Mutating an antibody Fv against a YopX domain protein

The target is a YopX protein domain-containing protein from Bacteroidota, and the sequence used here may be a single domain of it. The binding site spans strands rich in acidic side chains, along with neighboring loops and helices.

Target sequence: MIPFKEIKIGDFIMANNDGDIRQGEVTDINGDEKQICVDTGQEFWYELNQLSAIPLTEEQLLKLKFTKEQHEDGSVKYKKDSFRILIHSKDEFSNFEIWYRDEKRHITQPIGVHNLQNHFHDMTKVYLNEAISN

Starting Fv: VH: EVQLVQSGAEVKKPGSSVKVSCKASGGSFRDYSISWVRQAPGQGLEWMGGIIPISGSTNYAQKFQGRVTITADESTSTAYMELSSLRSEDTAVYYCARGTPRSFGSYLDSWGQGTLVTVSS VL: NFMLTQPHSVSESPGKTVTISCTRSSGDIGDSYVYWYQQRPGSAPTTVIYRNYKRPSGVPDRFSGSIDSSSNSASLTISGLKTEDEADYYCQSLDRSIRNGVFGGGTKLTVL

Predicted structure:
């Protein structure tokens, strides 16, 4: 379950419509009803219990237009402009670091794509989905 | 693609009412909100209110609350906006526009041609 | 409640680039998507940008949208200006608390 406060306009999340689970983009939020509008090819309103995170993986980072830099010690760096994601062992997204200029954050648990989007915006002031749309 | 065709221009006296129609074709009517936006001569766009036809739910801007009534007829795919107690400052072009599915979002993806309402004594 | 402030007018020569700003007075510009409409004299508005950055089918790629969180604003950028781009431009965003579609005051673009 994604906490309501984590969901922002433009976030990518999974939406479950009677067992049909698809990735989509958050387009609108109703705070009073705690309902989220998600466009999975068609806009629809969802309850929080129908929503789940898209697990952050290398595949997702490449779809988000990060470039990969493999190091000899087995670590991997994913780069987008000045934003860096440092994975200490290939495919280990449970304990890693993110960097922007002088700001570093240590991520000590698996996160979703929407969590990365929120970190990216908080640190850079640029929305990740804008950075990949241009 | 949805098309919205509005009723013709009207000339009204102060204190009267006007009812403008907006007929939708070429797309789903009942599932999408219909908004009404006006534009006084030489002025900007002003959102007045809207309706979700399938539920009949309406939402009105505070400025027009009590003077505007928006209705929808699913059988004819037509929305209506009625503005009462007309004043000279209500002279404007009135647009209908199709909004978002089953909600009052801001995006207006198709617009009617506009209806000029002139209020003069 | 918030207002969206646009410059009253902008002008630029054919072939050049213009940027029209849209500044939100309170709350975060990112709380709702921003939409941009073009309106030629005597005509209904048409969409040139939706969901901050996206172009509807048929809108040329010289139209682009952006968000600047630091200045709490959105921008419409038109490159390679053509005389046919001369129009009024409006930004719009949703006030989610009252579900009203808030319009900016509009910007008259003159192509000299």
């Amino acid at each position: 379950m994604i906490p309501f406060k984590e969901i922002k306009i433009g976030d990518f999340i999974m939406a479950n419509n009677d067992g049909d689970i698809r990735q989509g983009e958050v387009t609108d939020i109703n705070g009073d009803e705690k309902q989220i509008c998600v466009d999975t090819g068609q806009e629809f309103w969802y309850e929080l219990n129908q929503l789940s995170a898209i697990p952050l993986t290398e595949e997702q980072l490449l779809k988000l237009k990060f470039t990969k830099e493999q190091h000899e010690d087995g670590s991997v760096k994913y780069k987008k402009d000045s934003f860096r994601i440092l994975i200490h062992s290939k495919d280990e997204f449970s304990n890693f670091e993110i960097w922007y200029r002088d700001e570093k954050r240590h991520i000590t648990q698996p996160i979703g794509v929407h969590n990365l989007q929120n970190h990216f915006h908080d640190m850079t002031k640029v929305y990740l989905n804008e950075a990949i749309s241009n | 693609e949805v098309q919205l065709v509005q009723s013709g221009a009207e000339v009204k006296k102060p204190g009267s009412s006007v009812k403008v129609s907006c007929k939708a074709s070429g797309g789903s009517f009942r599932d999408y909100s219909i908004s009404w936006v006006r534009q006084a001569p030489g002025q900007g766009l002003e959102w007045m209110g809207g309706i979700i036809p399938i539920s009949g739910s309406t939402n009105y801007a505070q400025k027009f609350q009590g003077r505007v009534t928006i209705t929808a007829d699913e059988s004819t795919s037509t929305a209506y906006m009625e503005l009462s107690s007309l004043r000279s400052e209500d002279t404007a072009v009135y647009y209908c526009a199709r909004g978002t599915p089953r909600s009052f979002g801001s995006y207006l993806d198709s617009w009617g041609q506009g209806t000029l309402v002139t209020v003069s004594s | 409640n918030f207002m969206l402030t646009q410059p009253h007018s902008v002008s630029e020569s054919p072939g050049k680039t213009v940027t029209i700003s849209c500044t939100r007075s309170s709350g975060d510009i990112g709380d709702s998507y921003v939409y941009w409409y073009q309106q030629r004299p005597g005509s209904a508005p048409t969409t040139v940008i939706y969901r901050n950055y996206k172009r509807p089918s048929g809108v040329p790629d010289r139209f682009s949208g952006s968000i600047d969180s630091s200045s709490n604003s959105a921008s419409l950028t038109i490159s390679g200006l053509k005389t046919e781009d001369e129009a009024d431009y409006y930004c719009q965003s949703l006030d989610r608390s009252i579900r009203n579609g808030v319009f900016g005051g509009g910007t008259k673009l003159t192509v000299l």

All structures here come from computer models, and all effects on binding are predicted by scoring those models, not measured. Antibody residues are marked HC (heavy chain) or LC (light chain), and unmarked residues belong to the target. Numbering runs sequentially along each chain.

In the starting design, our first baseline, LC Arg51 forms salt bridges with Asp39 and Glu43, LC Lys54 with Glu25, and LC Arg99 with Asp28. LC Tyr33 lies across Ile9, Gly10 and Thr27, while HC Pro101 and HC Ser103 rest against Glu43 and Trp45, respectively.

Trial 1 makes the mutation HC F104P in CDR-H3, which is predicted to improve binding. Neither phenylalanine nor proline keeps a stable contact with the target, but their neighbors change. HC Ser103 leaves Trp45 and forms a hydrogen bond with Asp28, and HC Arg102 settles against Trp45. Proline restricts the backbone, so it may act by reshaping the loop. This variant becomes the baseline.

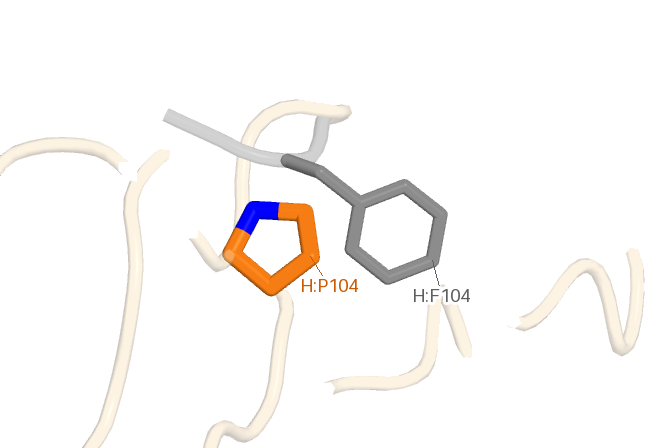
HC F104P, with no target residue near enough to draw; close-ups show old side chains in gray, new ones in orange and target residues in blue. Throughout, dashed lines are the polar contacts of just the one model drawn; the text goes by what most predictions agree on, which may be fewer bonds.

Trial 2 combines HC S103T with LC Y33W and is far inferior by the score. The variant cannot be placed reliably on the target, so its contacts are unknown. In the baseline, HC Ser103 bonds to Asp28, and LC Tyr33 makes hydrogen bonds to Glu25 and the backbone of Gly10 and Val26. Either the branched threonine or the larger tryptophan could crowd its site. Neither is kept.

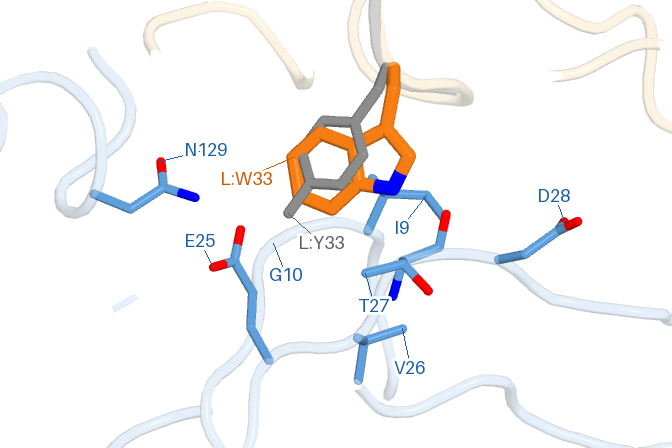
LC Y33W laid onto the baseline pose, near Ile9, Gly10, Glu25, Val26 and Thr27.

In trial 3, HC T100P and HC R102Q together are predicted to impair binding. The proline grazes Glu43 as the threonine does, and the glutamine takes over the arginine's contact with Trp45. Between them, however, HC Pro101 loses its backbone hydrogen bond to Trp45. A small shift of the loop may explain the result, and the baseline stays.

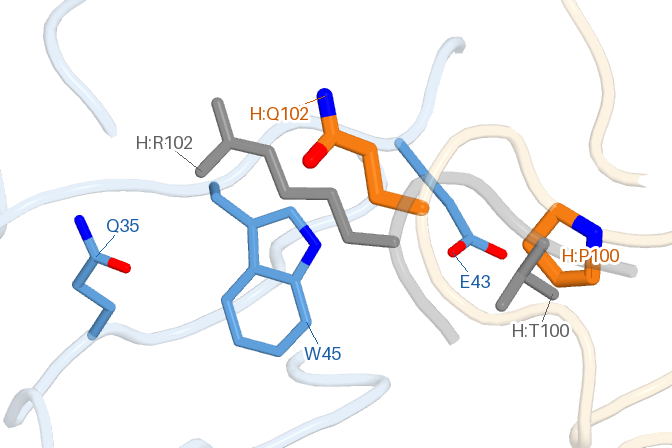
HC T100P and HC R102Q with Gln35, Glu43 and Trp45.

Trial 4 introduces LC D31Y and LC S32M in CDR-L1, a pair predicted to impair binding severely. Both original residues only brush Ile9, and the variant has no dependable bound structure. A light contact need not mean there is room for a larger side chain. Both mutations are dropped.

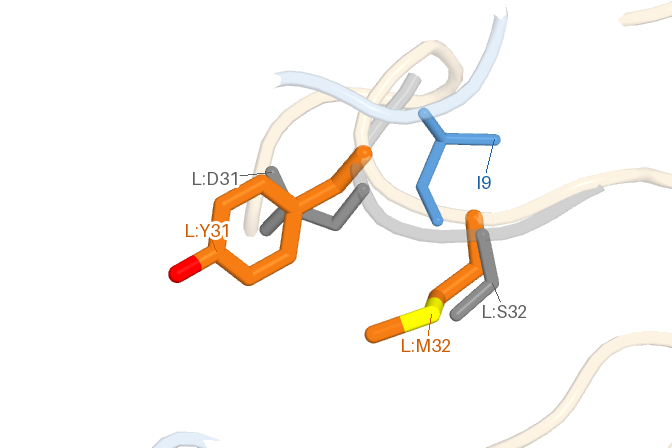
LC D31Y and LC S32M superimposed on the baseline pose beside Ile9.

Trial 5 brings together HC S103G, LC Y53F and LC R96H. By the score, the result is far inferior. In the baseline these positions touch Asp28, the pair Asn129 and Glu130, and Ile29, respectively. Glycine cannot supply the serine's side-chain hydrogen bond, phenylalanine lacks a hydroxyl, and histidine is shorter than arginine and mostly neutral. With no trustworthy model of the complex, we cannot tell which matters, and all are discarded.

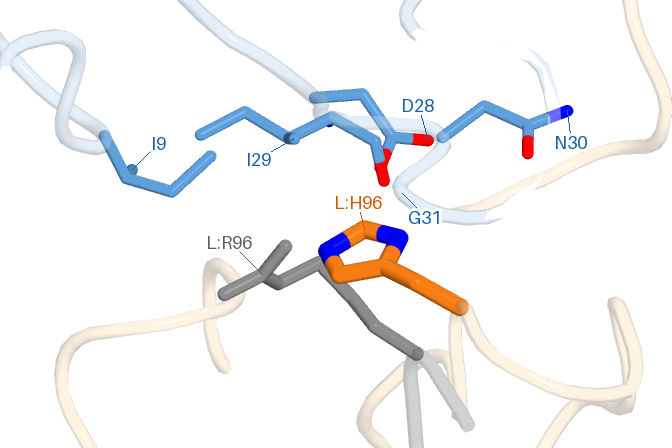
LC R96H with Ile9, Asp28, Ile29 and Asn30.

Trial 6 pairs HC T100P with LC D31S and is predicted to impair binding greatly. The original residues make only glancing contact with Glu43 and Ile9, and the variant's placement is uncertain. The contacts do not explain so large an effect. The baseline is unchanged.

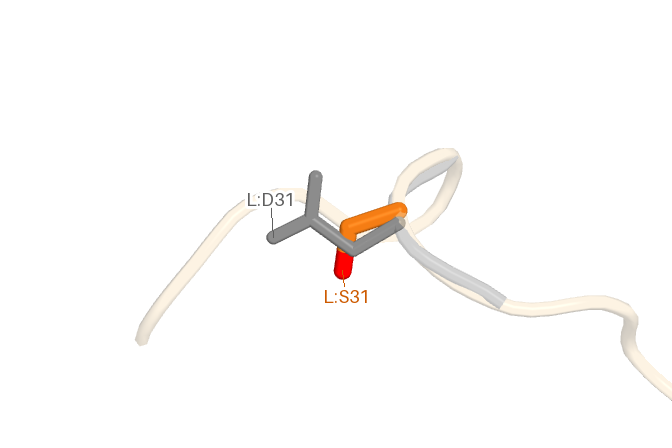
LC D31S laid onto the baseline pose, with no target residue close enough to show.

Trial 7 combines HC T100P, HC R102G and LC Y33F, and is superior by the score. LC Phe33 gives up the tyrosine's hydrogen bonds but still covers Ile9, Gly10 and Thr27 and now packs against Glu25, suggesting that the ring matters more than the hydroxyl. HC Gly102 retains only a faint contact with Trp45, HC Pro100 grazes Glu43, and LC Tyr53 gains a contact with Ser133. The same proline appears in two inferior variants, so its effect may depend on its neighbors, or the other mutations may outweigh it. All three enter the baseline, with no separate credit for any.

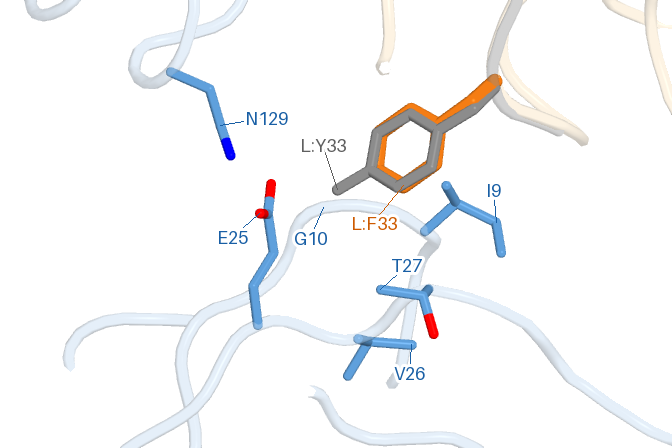
LC Y33F among Ile9, Gly10, Glu25, Val26 and Thr27.

In trial 8, LC D31N and LC R99I are predicted to impair binding sharply. LC Asp31 is peripheral, but LC Arg99 forms both a salt bridge with Asp28 and a hydrogen bond to the Ile29 backbone. An isoleucine side chain can make neither. That loss is a plausible cause, although no reliable complex is available to confirm it. The pair is set aside.

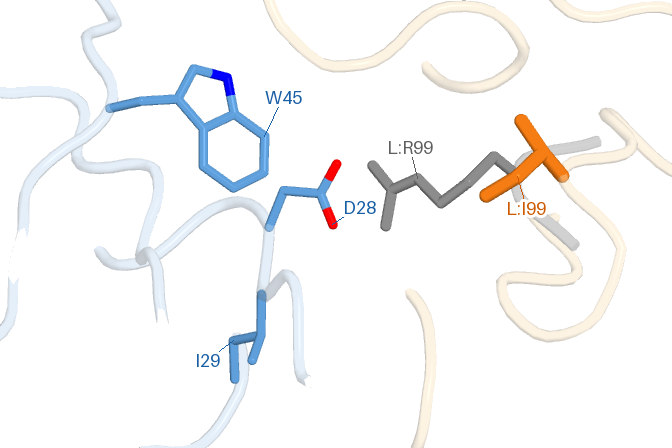
LC R99I overlaid on the baseline pose with Asp28, Ile29 and Trp45.

Trial 9 makes the single mutation LC G30V, which is far inferior by the score. The glycine lightly touches Ile9 and Tyr127, whereas valine packs against His121. Meanwhile, LC Ile67 loses Tyr127, and LC Tyr53 loses Glu130 and Ser133. The added bulk seems to displace the light chain, gaining a local contact at the expense of others. Glycine stays.

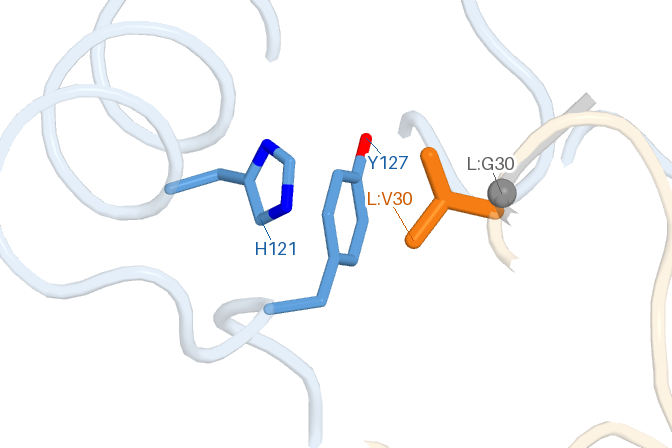
LC G30V beside His121 and Tyr127.

Trial 10 applies LC G30Y, LC R51Y and LC L94K, and is predicted to impair binding severely. No convincing bound arrangement emerges. Baseline LC Arg51 forms salt bridges with Glu25, Asp39 and Glu43, an acidic cluster whose charge tyrosine cannot offset. The variant also puts a ring where even valine is unfavorable, and replaces LC Leu94 at the edge of Asp28. Any of these could contribute, and none is retained.

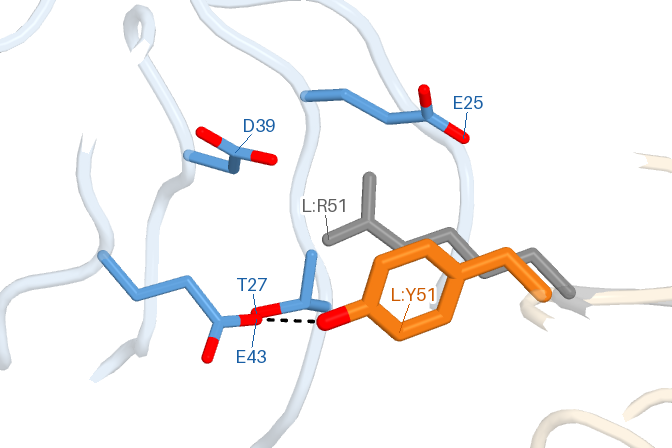
LC R51Y with Glu25, Thr27, Asp39 and Glu43.

Trial 11, comprising HC S103W, LC F33W and LC L94Y, is much inferior by the score. Its binding geometry is unresolved. Large rings replace two residues next to Asp28, removing the serine's hydrogen bond, and the ring over Ile9 and Gly10 grows. Crowding is a reasonable inference, and the baseline holds.

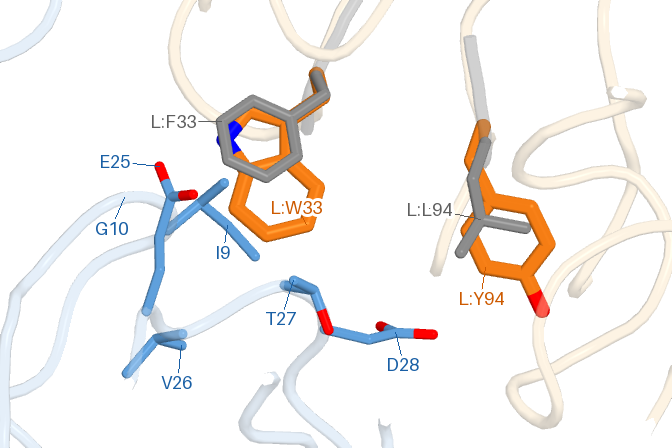
LC F33W and LC L94Y laid onto the baseline pose, near Ile9, Gly10, Glu25, Thr27 and Asp28.

Trial 12 tests HC S103F alone, and it is predicted to impair binding greatly. The serine hydroxyl bonds to Asp28, while the phenylalanine variant yields no credible complex. Here the effect belongs to one position. A need for a small hydrogen-bond donor would also fit the threonine, glycine and tryptophan variants, though those carry other mutations. Serine is retained.

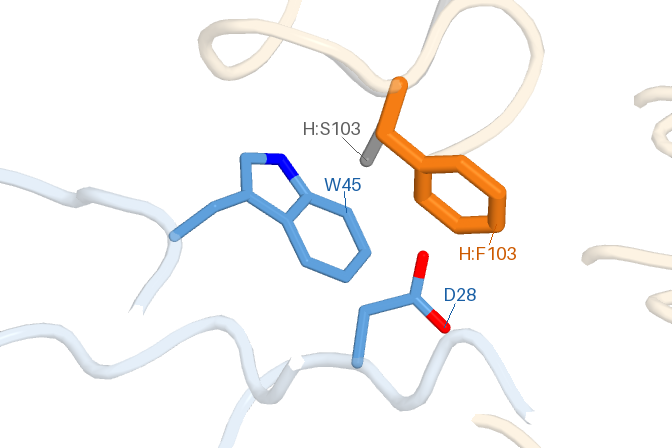
HC S103F next to Asp28 and Trp45.

With HC P101G and LC R99Y, trial 13 is far inferior by the score. Baseline HC Pro101 rests on Glu43 and bonds to Trp45 through its backbone. Glycine removes the ring and probably loosens the loop, while tyrosine removes the positive charge facing Asp28. The new contacts cannot be assigned, and neither mutation is kept.

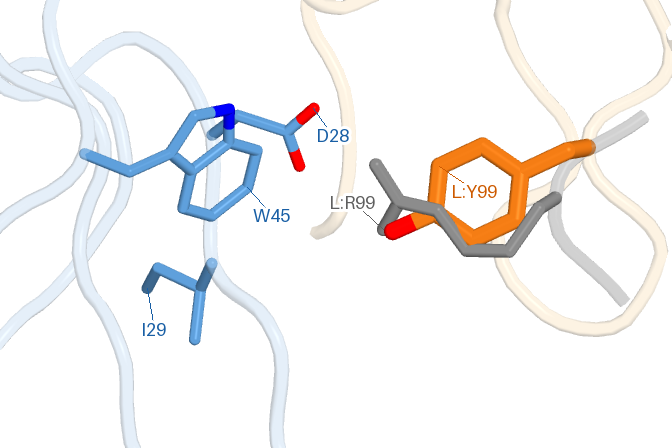
LC R99Y with Asp28, Ile29 and Trp45.

Trial 14 joins HC P101W to LC D31M, a combination predicted to impair binding strongly. Tryptophan may not fit where the compact proline meets Glu43 and Trp45, and methionine removes a charge near Ile9. The modelled complex is too uncertain to distinguish these effects, and the baseline stands.

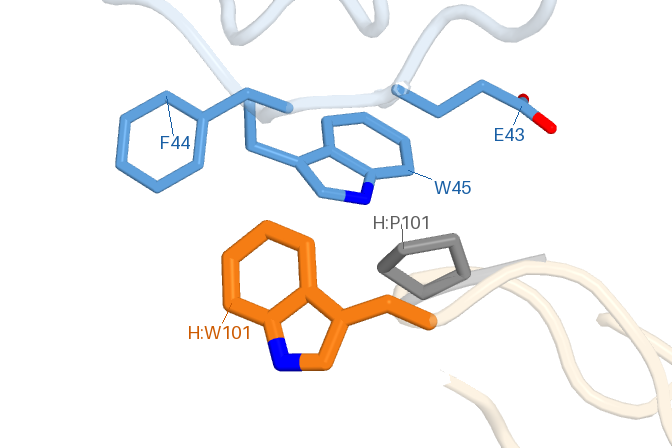
HC P101W superimposed on the baseline pose with Glu43, Phe44 and Trp45.

Trial 15 makes HC D31Y, LC F33Y and LC R51Y. It is far inferior by the score and has no well-defined bound position. HC Asp31 has no lasting target contact, and LC Tyr33 is accommodated in earlier baselines. Suspicion therefore falls on losing the salt bridges of LC Arg51, although that mutation is not isolated. The set is rejected.

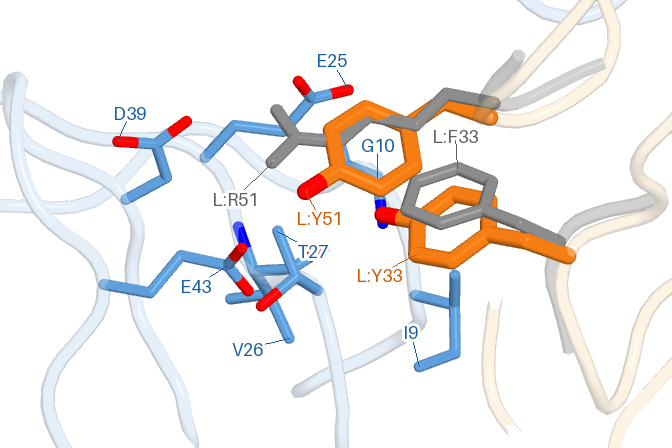
LC F33Y and LC R51Y overlaid on the baseline pose, near Ile9, Glu25, Thr27, Asp39 and Glu43.

In trial 16, HC S55D, HC G102L and LC F33Y are predicted to impair binding severely. Of the original residues, HC Ser55 has no steady partner, HC Gly102 skims Trp45, and LC Phe33 covers the patch around Gly10. The variant cannot be positioned with confidence. Leucine might strain the proline-rich CDR-H3, or aspartate might be repelled by the acidic target, but the contacts give no clear explanation. The baseline remains.

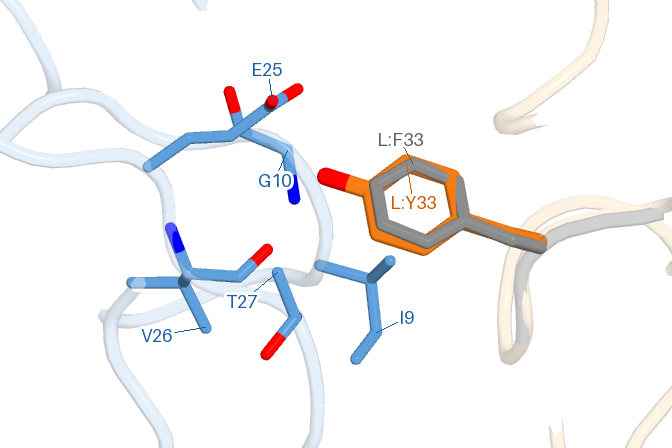
LC F33Y laid onto the baseline pose with Ile9, Gly10, Glu25, Val26 and Thr27.

Trial 17 pairs LC K54R with LC N100Q and is predicted to improve binding. LC Arg54 preserves the lysine's salt bridge with Glu25 and also packs against Ser133, while neither amide at LC position 100 holds a target contact. Arginine's longer reach is a plausible reason, though an indirect effect of the glutamine cannot be excluded. Both are carried forward.

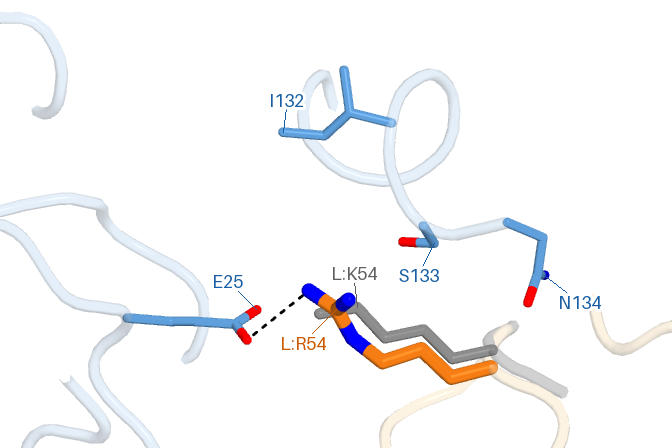
LC K54R with Glu25, Ile132, Ser133 and Asn134.

The best design overall is that of trial 17, far superior to the start by the score and with a confidently modelled interface. It carries HC T100P, R102G and F104P, and LC Y33F, K54R and N100Q.

Final Fv: VH: EVQLVQSGAEVKKPGSSVKVSCKASGGSFRDYSISWVRQAPGQGLEWMGGIIPISGSTNYAQKFQGRVTITADESTSTAYMELSSLRSEDTAVYYCARGPPGSPGSYLDSWGQGTLVTVSS VL: NFMLTQPHSVSESPGKTVTISCTRSSGDIGDSFVYWYQQRPGSAPTTVIYRNYRRPSGVPDRFSGSIDSSSNSASLTISGLKTEDEADYYCQSLDRSIRQGVFGGGTKLTVL

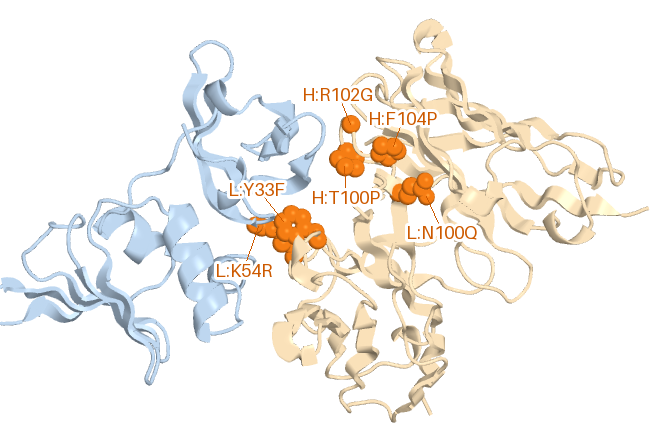
The final complex, with the target in pale blue, the Fv in pale orange and side chains that differ from the start as orange spheres.

Against this target, the predictions favor positive charge facing the acidic strands: LC Arg51 at Glu25, Asp39 and Glu43, LC Arg54 at Glu25, and LC Arg99 at Asp28. They favor a phenylalanine-sized ring at LC position 33, a small hydroxyl at HC Ser103 for Asp28, and compact HC Pro101 against Glu43 and Trp45, supported by proline at HC position 104. At the rim, LC Tyr53 meets Glu130 and Ser133, it and LC Arg55 bond to Asn134 through their backbones, and the framework residues LC Ile67 and LC Ser69 engage Tyr127 and His121.

The clearest changes to avoid are added bulk at LC Gly30 and a large ring at HC position 103, each tested alone. Evidence from combined mutations also argues against tryptophan at LC position 33 and against replacing LC Arg51, LC Arg99, HC Pro101 or LC Asp31. Overall, the predictions favor preserving the charged contacts, making conservative substitutions around them, and adjusting the CDR-H3 backbone without adding large side chains.